Engineer: The target is leukocyte cell-derived chemotaxin-2: LHVLLLHNFLYTEICLSCFSFSVLAGPWANLCAGKSSNEIRTCDSHGCGQYTAQRNHRPHQGVDVLCSDGSTVYAPFSGMIVGQEKPYKNKNAINNGVRISGRGFCIKMFYIKPIKYKGSIKKGEKLGILLPLQKVYPGIQSHIHIENCDRSDPTVYL

The starting design is a 64-residue minibinder: QFQFSSLEEARRHFARSMRRYAAVFREDGGSMSPAQRRRFERNMRMSMQSYRRWRRANRARLGQ

Predicted starting complex, target first:
């Protein structure tokens, strides 16, 4: 991490880098069954998974976390499922997801068939299953798409 | 159709992310394990690299 770039970025907007304390909350829970960490999709024939990766109309508004089709998906933090969030206007096999709020976060998670569309959920609890990305995007690195509601960079929490 | 209309807007967005992350740590108490610290540092580097790549790719469009 280059101190000069962080200095220019943070000191003009916030003074949080002035604090020397670390406070454990842990990052968001692992999202996908069978994974020991939240691994971010690299690049494939359909694009790249990092925040702001190139897309046709606008930069990637979230981050793609690797997860196999059909895997159980877990909630990253405790809070409330507040409603359904569909990433596409048209029907397809992966057009589902949810909005979750809690612990000062508001997020959307796409490509998930959720267990419910409203109600409480705990960190690490089953949220749903990953829908079949391979049916819609053959050859893609299958993943969960996660984004903050304000479309800020979620990477540091993964 | 770009998410940010200016470099200053982009800087504010990334700064907000860092403030929210620090706030979560402050609110929850405790300390990072060595593994959590390494994970945080890795994720911070990735976020900064993503911002730098985006900034380079968009400098001409943003009129700089």
């Amino acid at each position: 991490l280059h101190v000069l770039l962080l200095h220019n970025f943070l000191y003009t907007e916030i003074c949080l880098s002035c604090f020397s304390f670390s406070v454990l909350a842990g990052p968001w829970a692992n999202l996908c069954a069978g994974k020991s960490s939240n691994e971010i999709r690299t690049c494939d024939s359909h694009g790249c998974g990092q925040y702001t990766a190139q897309r046709n109309h606008r930069p990637h508004q979230g981050v793609d976390v690797l997860c196999s089709d059909g895997s159980t998906v877990y909630a990253p933090f405790s809070g409330m499922i507040v409603g359904q969030e569909k990433p596409y206007k048209n029907k397809n096999a992966i057009n589902n997801g949810v909005r979750i709020s809690g612990r000062g976060f508001c997020i959307k998670m796409f490509y998930i068939k959720p267990i419910k569309y409203k109600g409480s959920i705990k960190k690490g609890e089953k949220l749903g299953i990953l829908l079949p990305l391979q049916k819609v995007y053959p050859g893609i690195q299958s993943h969960i798409h996660i984004e903050n509601c304000d479309r800020s960079d979620p990477t540091v929490y993964l | 159709q770009f998410q940010f209309s200016s470099l200053e807007e982009a800087r504010r967005h990334f700064a907000r992310s860092m403030r929210r992350y620090a706030a979560v740590f402050r609110e929850d108490g405790g300390s990072m394990s060595p593994a959590q610290r390494r994970r945080f540092e890795r994720n911070m580097r990735m976020s900064m690299q993503s911002y730098r790549r985006w900034r380079r790719a968009n400098r001409a469009r943003l009129g700089q």

Where do they meet?

Analyst: Two binder helices lie against the target's Asp150 to Leu158 stretch and its Tyr51 and Thr52, while the binder's N-terminal loop reaches target Pro59. All structures and binding outcomes here are computational predictions, computed by a model rather than measured.

Engineer: What does p.Phe25Arg do in the binder?

Analyst: It ranks worse than the starting design. Binder Phe25 rests against target Val23, and with arginine the model finds no reliable placement. A charged side chain probably suits that nonpolar contact poorly.

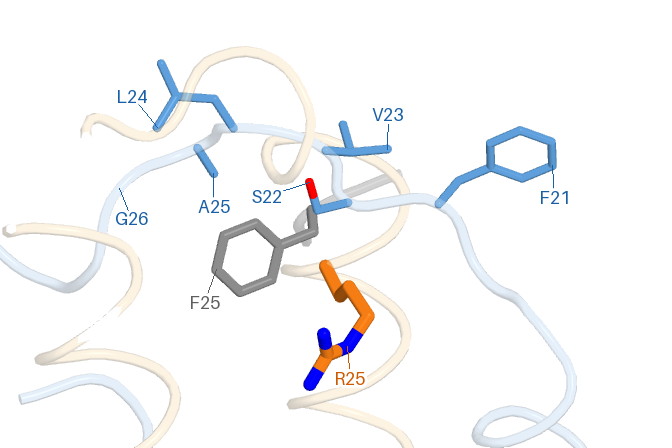
The p.Phe25Arg change, overlaid on the earlier pose near target Val23, with the old side chain gray, the new one orange and target residues blue. These views use one predicted model apiece and draw its polar contacts as dashes; the text goes by what most predictions agree on, which may be fewer bonds.

Engineer: And p.Asp28Phe + p.Asn43Lys?

Analyst: The calculation disfavors it. Binder Asp28 forms a salt bridge with target Arg103, and binder Asn43 hydrogen-bonds to the backbone of target Thr155 and Leu158. The mutant's pose is uncertain, and neither change can be singled out.

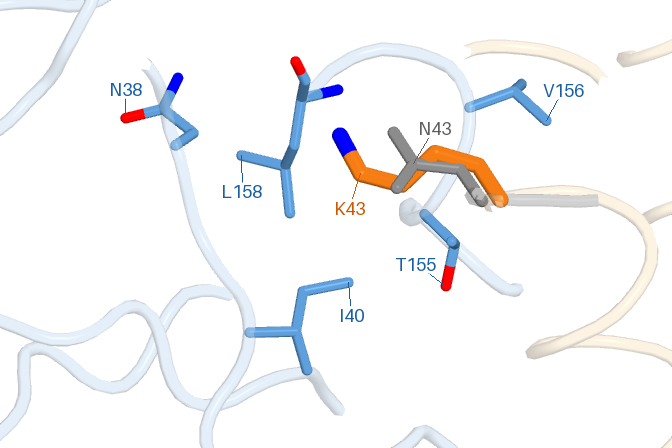
The p.Asn43Lys change beside target Thr155, Val156 and Leu158.

Engineer: What about p.Ala15Val + p.Phe25Tyr + p.Gly30Phe + p.Ser31Ile?

Analyst: This mutant is less likely to bind, by the model, and has no dependable pose. Of these binder residues, only Phe25 has a firm contact, with target Val23. Its new hydroxyl or the added bulk nearby could be responsible.

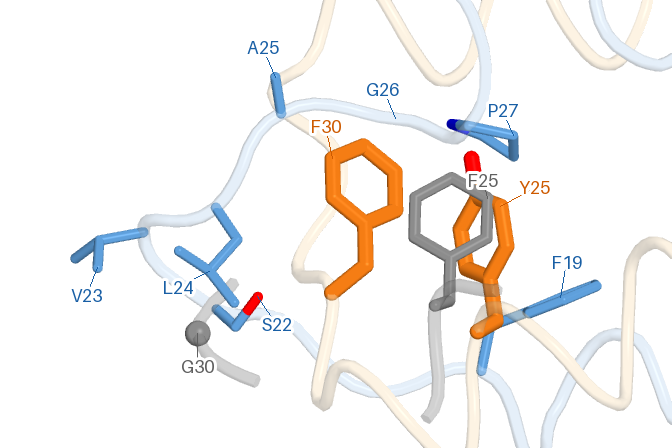
The p.Phe25Tyr and p.Gly30Phe changes near target Ser22, Val23 and Leu24.

Engineer: How does p.Phe4Val + p.Arg11Ile + p.Ala22Val + p.Ser50Trp fare?

Analyst: It is computed to be strongly unfavorable, with no settled placement. Binder Ser50 hydrogen-bonds to the backbone of target Tyr51, while the other replaced residues make little or no contact. Tryptophan may be too large there, though it isn't isolated.

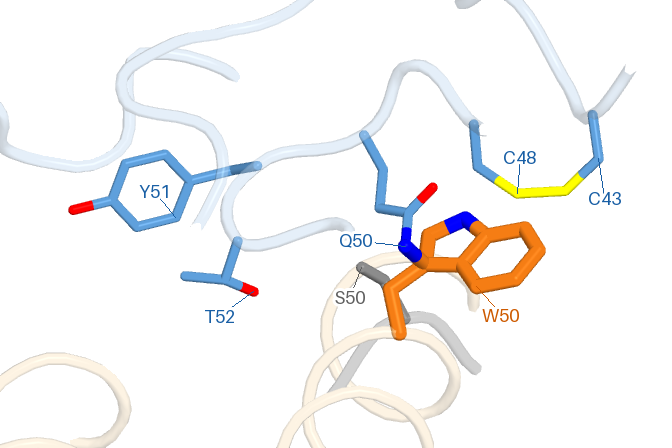
The p.Ser50Trp change beside target Gln50, Tyr51 and Thr52.

Engineer: And p.Tyr21Phe + p.Asn43Lys?

Analyst: That ranks far worse. Binder Tyr21 lies against target Val156 and Tyr157, next to where binder Asn43 holds the target backbone. Phenylalanine keeps the ring, whereas lysine discards the amide, but the pose is too uncertain to show which matters.

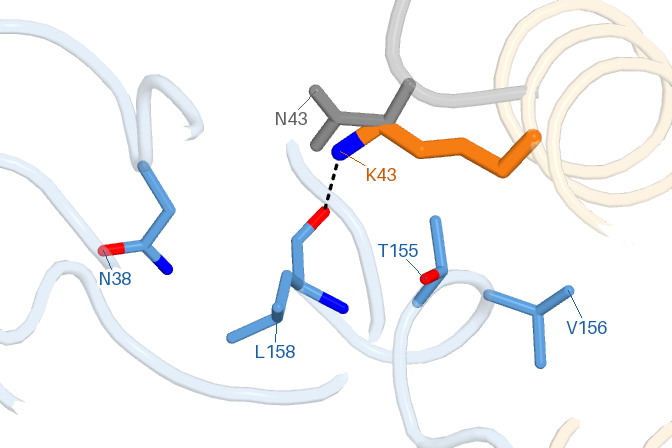
The p.Asn43Lys change among target Asn38, Thr155, Val156 and Leu158.

Engineer: What does p.Asn43Lys do alone?

Analyst: It is strongly disfavored by the calculation, so this change is enough to unsettle the predicted complex. Asparagine's short amide can both donate and accept hydrogen bonds. Lysine is longer, charged and only a donor, so it probably cannot reproduce the fit against target Thr155 and Leu158.

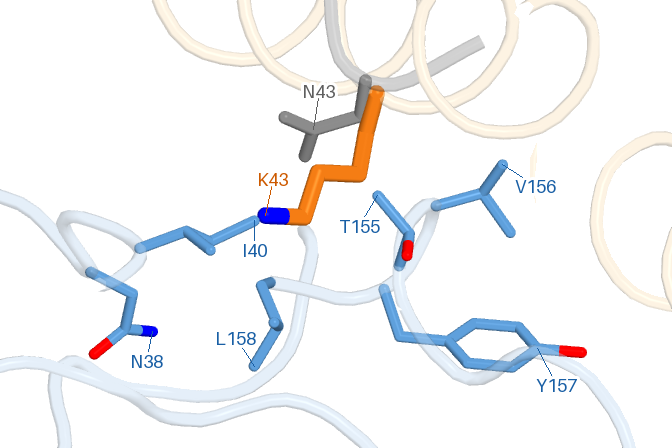
The p.Asn43Lys change, overlaid on the earlier pose by target Thr155 to Leu158.

Engineer: What about p.Phe14Thr + p.Arg19Val?

Analyst: The pair is computed to be unfavorable, and its placement is unclear. Binder Phe14 leans on target Tyr51, while binder Arg19 has no lasting contact. Losing the aromatic ring could matter, as could adding two beta-branched residues, which tend to weaken helices.

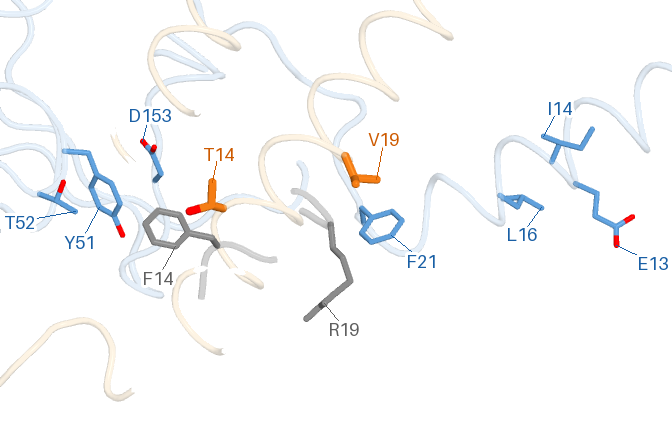
The p.Phe14Thr and p.Arg19Val changes, with target Ile14, Leu16 and Tyr51.

Engineer: And p.Arg12Ile + p.Asp28Asn?

Analyst: This ranks far better and becomes the best design so far. Binder position 12 stays clear of the target. Position 28 trades its salt bridge with target Arg103 for a hydrogen bond to the backbone of target Ala25, plausibly because an amide can donate one. The binder shifts: its Gln3 bonds to the backbone of target His57, its His13 bonds to target Tyr51, and its Ser50 meets target Gln50. Both changes carry forward, with credit undivided.

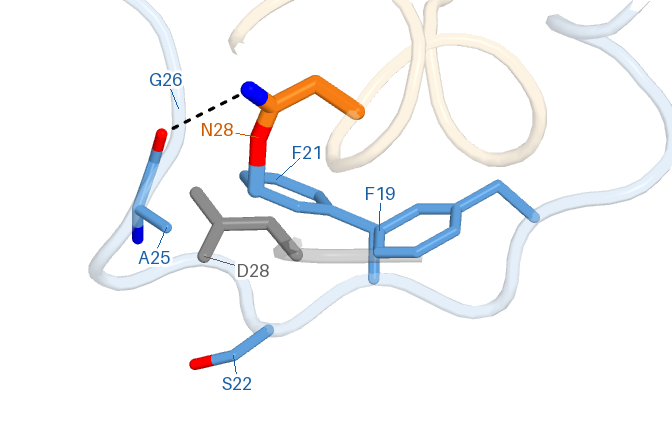
The p.Asp28Asn change near target Ala25 and Gly26, with the old binder overlaid on the new pose.

Engineer: On that design, what does p.Phe2Leu + p.Arg26Val do?

Analyst: It is less likely to bind, by the model. Binder Phe2 spans target Tyr51, Pro59, Gln61 and Arg151, but leucine reaches only Tyr51 and Pro59. Binder position 26 loses a faint contact with target Leu16, and the shifted pose drops binder Gln3's bond to target His57. The broad ring seems to fill its site better, though the changes aren't separated.

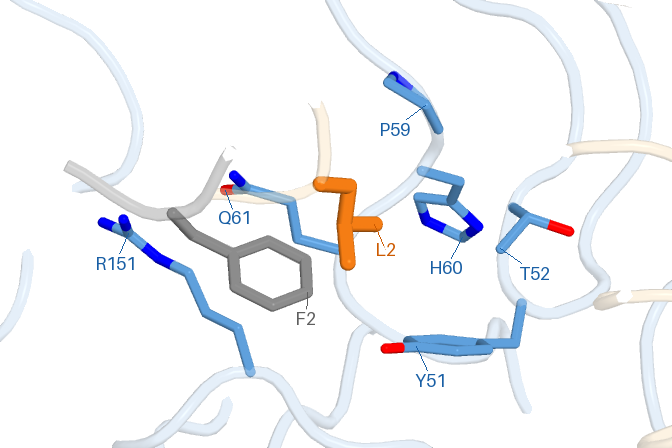
The p.Phe2Leu change by target Tyr51, Pro59, Gln61 and Arg151, with the old binder overlaid on the new pose.

Engineer: How about p.Phe14Tyr + p.Arg20Met + p.Ser31Gln + p.Arg42His?

Analyst: The calculation strongly disfavors it and yields no trustworthy pose. Binder Arg20 hydrogen-bonds to target Ser152, which methionine is poorly equipped to do. The other replaced residues hardly engage the target, making Arg20 a suspect without proving it.

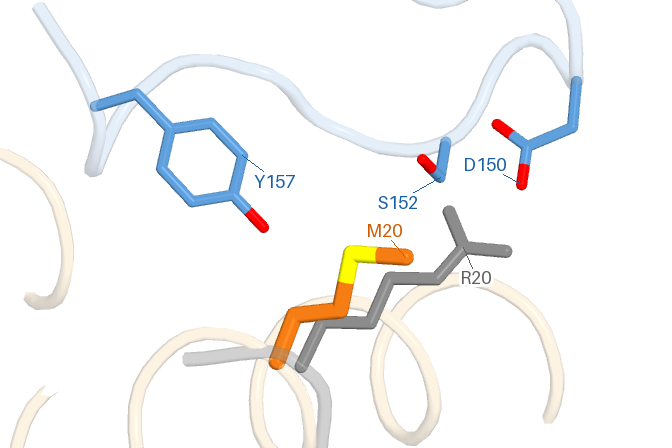
The p.Arg20Met change, overlaid on the earlier pose near target Asp150, Ser152 and Tyr157.

Engineer: And p.Ser31Gly?

Analyst: It ranks far worse than the best design so far. Binder Ser31 has no stable contact, while glycine grazes target Phe21, Ser22 and Val23. Its binder neighbors Gly30 and Met32 gain contacts there too, but binder Gln3 loses target His57 and binder Ser50 loses target Gln50. Extra flexibility at the helix end may permit this shift, though the contacts don't fully explain so large a drop.

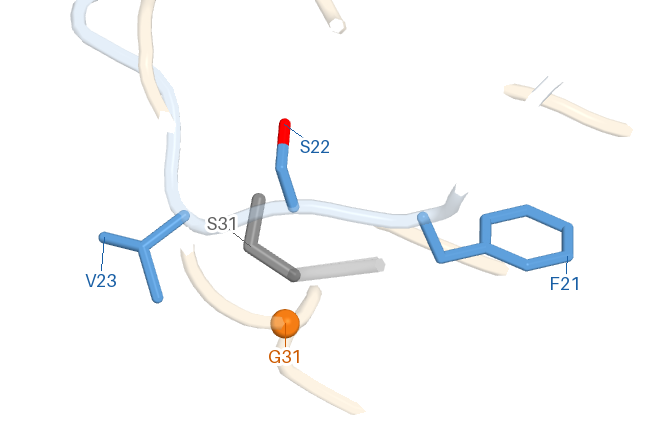
The p.Ser31Gly change beside target Phe21, Ser22 and Val23.

Engineer: What about p.Ser17His + p.Arg20Tyr + p.Val24Phe + p.Arg39Leu?

Analyst: That is much less likely to bind, by the model, which cannot place it reliably. Binder Ser17, Arg20 and Val24 face target Ser152, Asp153 and Tyr157, where the new rings may crowd the interface. Leucine also cannot replace binder Arg39's hydrogen bonds to target Asn30 and the backbone of Trp28 and Leu158. Any of these could contribute.

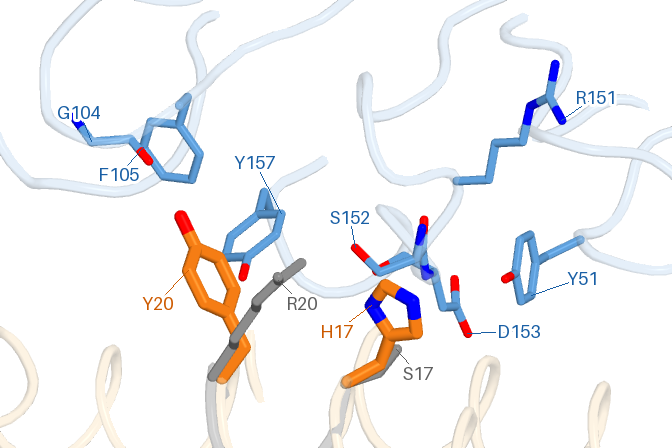
The p.Arg20Tyr and p.Ser17His changes, overlaid on the earlier pose near target Ser152, Asp153 and Tyr157.

Engineer: And p.His13Asn + p.Tyr21Phe + p.Asn28Phe + p.Pro34Arg?

Analyst: The set is favored by the calculation and becomes the best design so far. Binder Asn13 keeps the hydrogen bond to target Tyr51, and binder Phe21 stays on target Val156 while trading Tyr157 for Asp153. Binder Phe28 swaps a backbone bond for nonpolar contact with target Leu24, and position 34 remains out of contact. As the pose adjusts, binder Phe4 gains target Thr52 and Pro59. No single change earns the credit, but both new phenylalanines, seen earlier alongside Lys43, are evidently tolerated here.

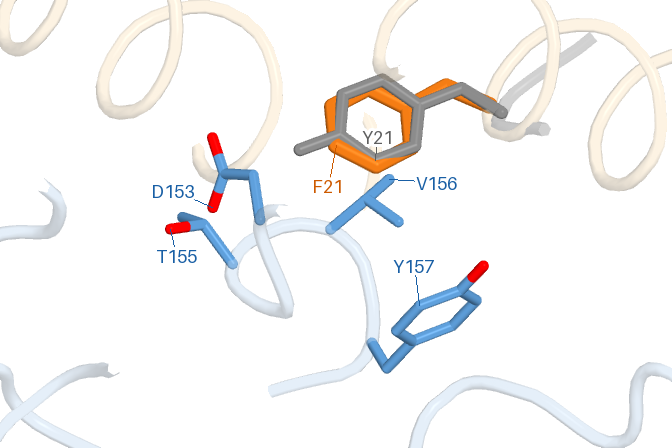
The p.Tyr21Phe change among target Asp153, Thr155, Val156 and Tyr157.

Engineer: What does p.Trp54Tyr do from there?

Analyst: It is computed to be unfavorable. Binder Trp54 sits against target Thr52, and tyrosine keeps that contact and adds Pro59. However, the binder moves, and its Gln3, Met18 and Ala22 lose target His57, Phe9 and Ile14, respectively. The larger indole may support a better overall seating.

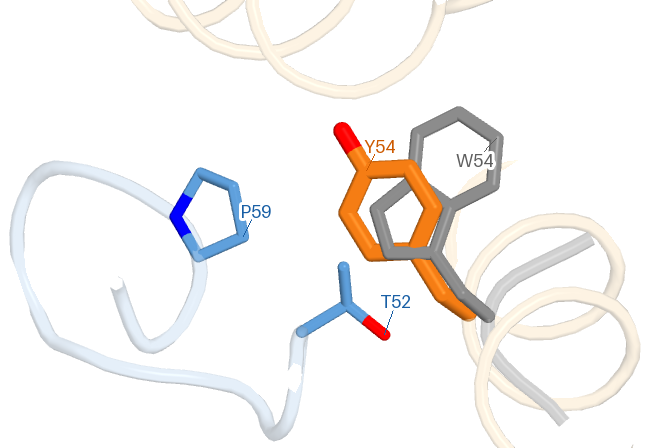
The p.Trp54Tyr change beside target Thr52 and Pro59.

Engineer: And p.Arg11Glu?

Analyst: It ranks better and is now the best design so far. Neither side chain makes steady contact with the target, so the effect seems indirect, perhaps through charge balance in an arginine-rich helix. In the shifted pose, binder Arg16 meets target Ser152, binder Arg20 bonds to the backbone of target Asp153, and binder Met46 reaches target Gln50. Some contacts go, including binder Phe28's with target Leu24.

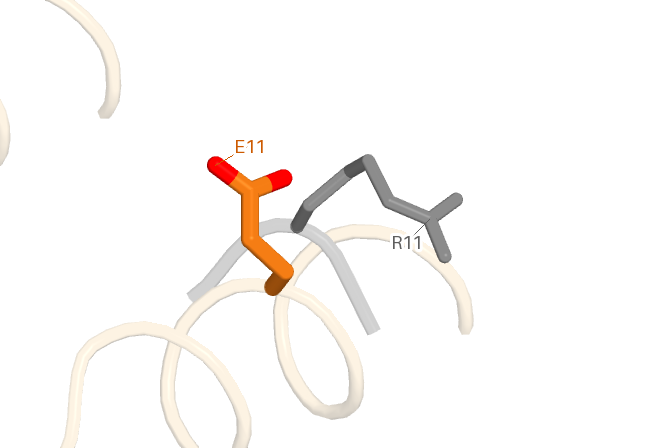
The p.Arg11Glu change, with no target residue close enough to be drawn.

Engineer: How does p.Met44Phe compare with that?

Analyst: The calculation disfavors it. Binder Met44 touches target Leu6, whereas phenylalanine finds no stable partner. Despite new hydrogen bonds elsewhere, binder Phe2, Arg20 and Met46 lose contacts with target His60, Asp153 and Gln50, respectively. A flexible chain probably fits here better than a rigid ring.

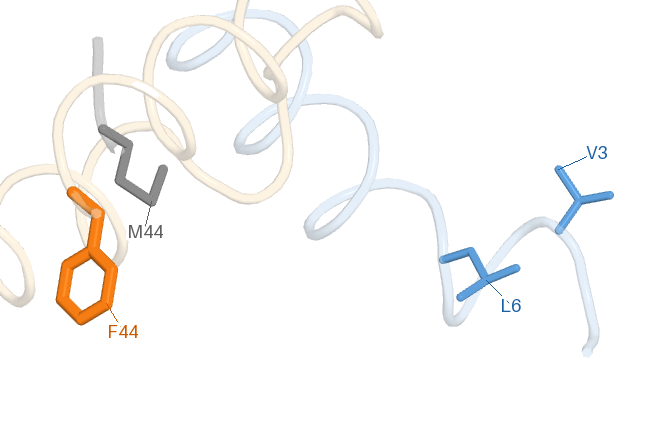
The p.Met44Phe change near target Val3 and Leu6.

Engineer: And p.Glu27Val?

Analyst: It ranks about the same, so the change isn't kept. Binder Glu27 only brushes target Val23, and valine makes no lasting contact. Binder Arg16 and Arg20 lose contacts with target Ser152 and Asp153, without a clear computed cost.

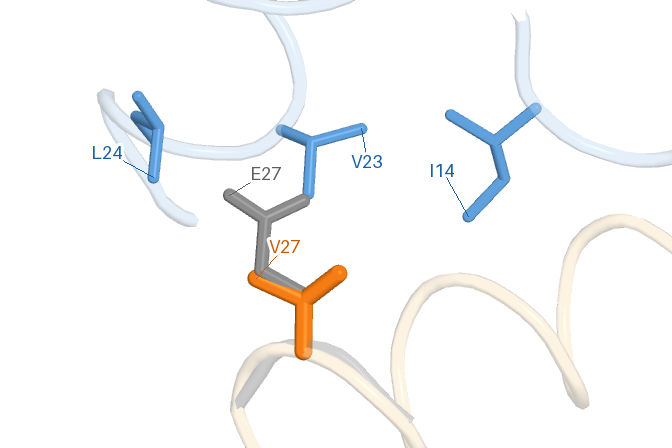
The p.Glu27Val change near target Ile14, Val23 and Leu24, with the old binder overlaid on the new pose.

Engineer: Which design is best overall?

Analyst: Relative to the start, it carries p.Arg11Glu + p.Arg12Ile + p.His13Asn + p.Tyr21Phe + p.Asp28Phe + p.Pro34Arg. It ranks far better, and its predicted interface is confident. Its sequence is: QFQFSSLEEAEINFARSMRRFAAVFREFGGSMSRAQRRRFERNMRMSMQSYRRWRRANRARLGQ

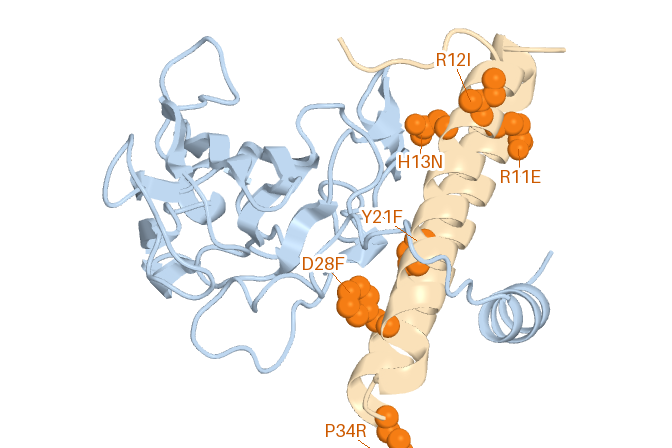
The whole final complex, with the target pale blue, the binder pale orange and side chains that differ from the start as orange spheres.

Engineer: So what does this target want from a binder?

Analyst: The predictions favor compact polar groups at the center. Binder Asn43 bonds to the backbone of target Leu158 and is the best-supported requirement. Binder Ser17 and Ser47 bond to target Asp153, and binder Ser50 to target Tyr51 and Thr52. Binder Arg16 and Arg20 pair with target Asp150, while binder Arg39 reaches the backbone of target Leu158. Most of these roles rest on modelled contacts rather than isolated changes.

Around them, the model favors nonpolar surfaces: binder Phe21, Val24 and Phe40 on target Val156, flexible binder Met44 on target Leu6, and broad rings at binder positions 2 and 54 around target Pro59. It also favors poses that keep binder Gln3 bonded to target His57, and glutamate over arginine at binder position 11, away from the interface.

In the binder, the predictions argue against lysine at 43, arginine at 25, glycine at 31, phenylalanine at 44 and tyrosine at 54. More tentatively, they argue against replacing Arg20 or putting bulky rings in place of Ser17 and Ser50.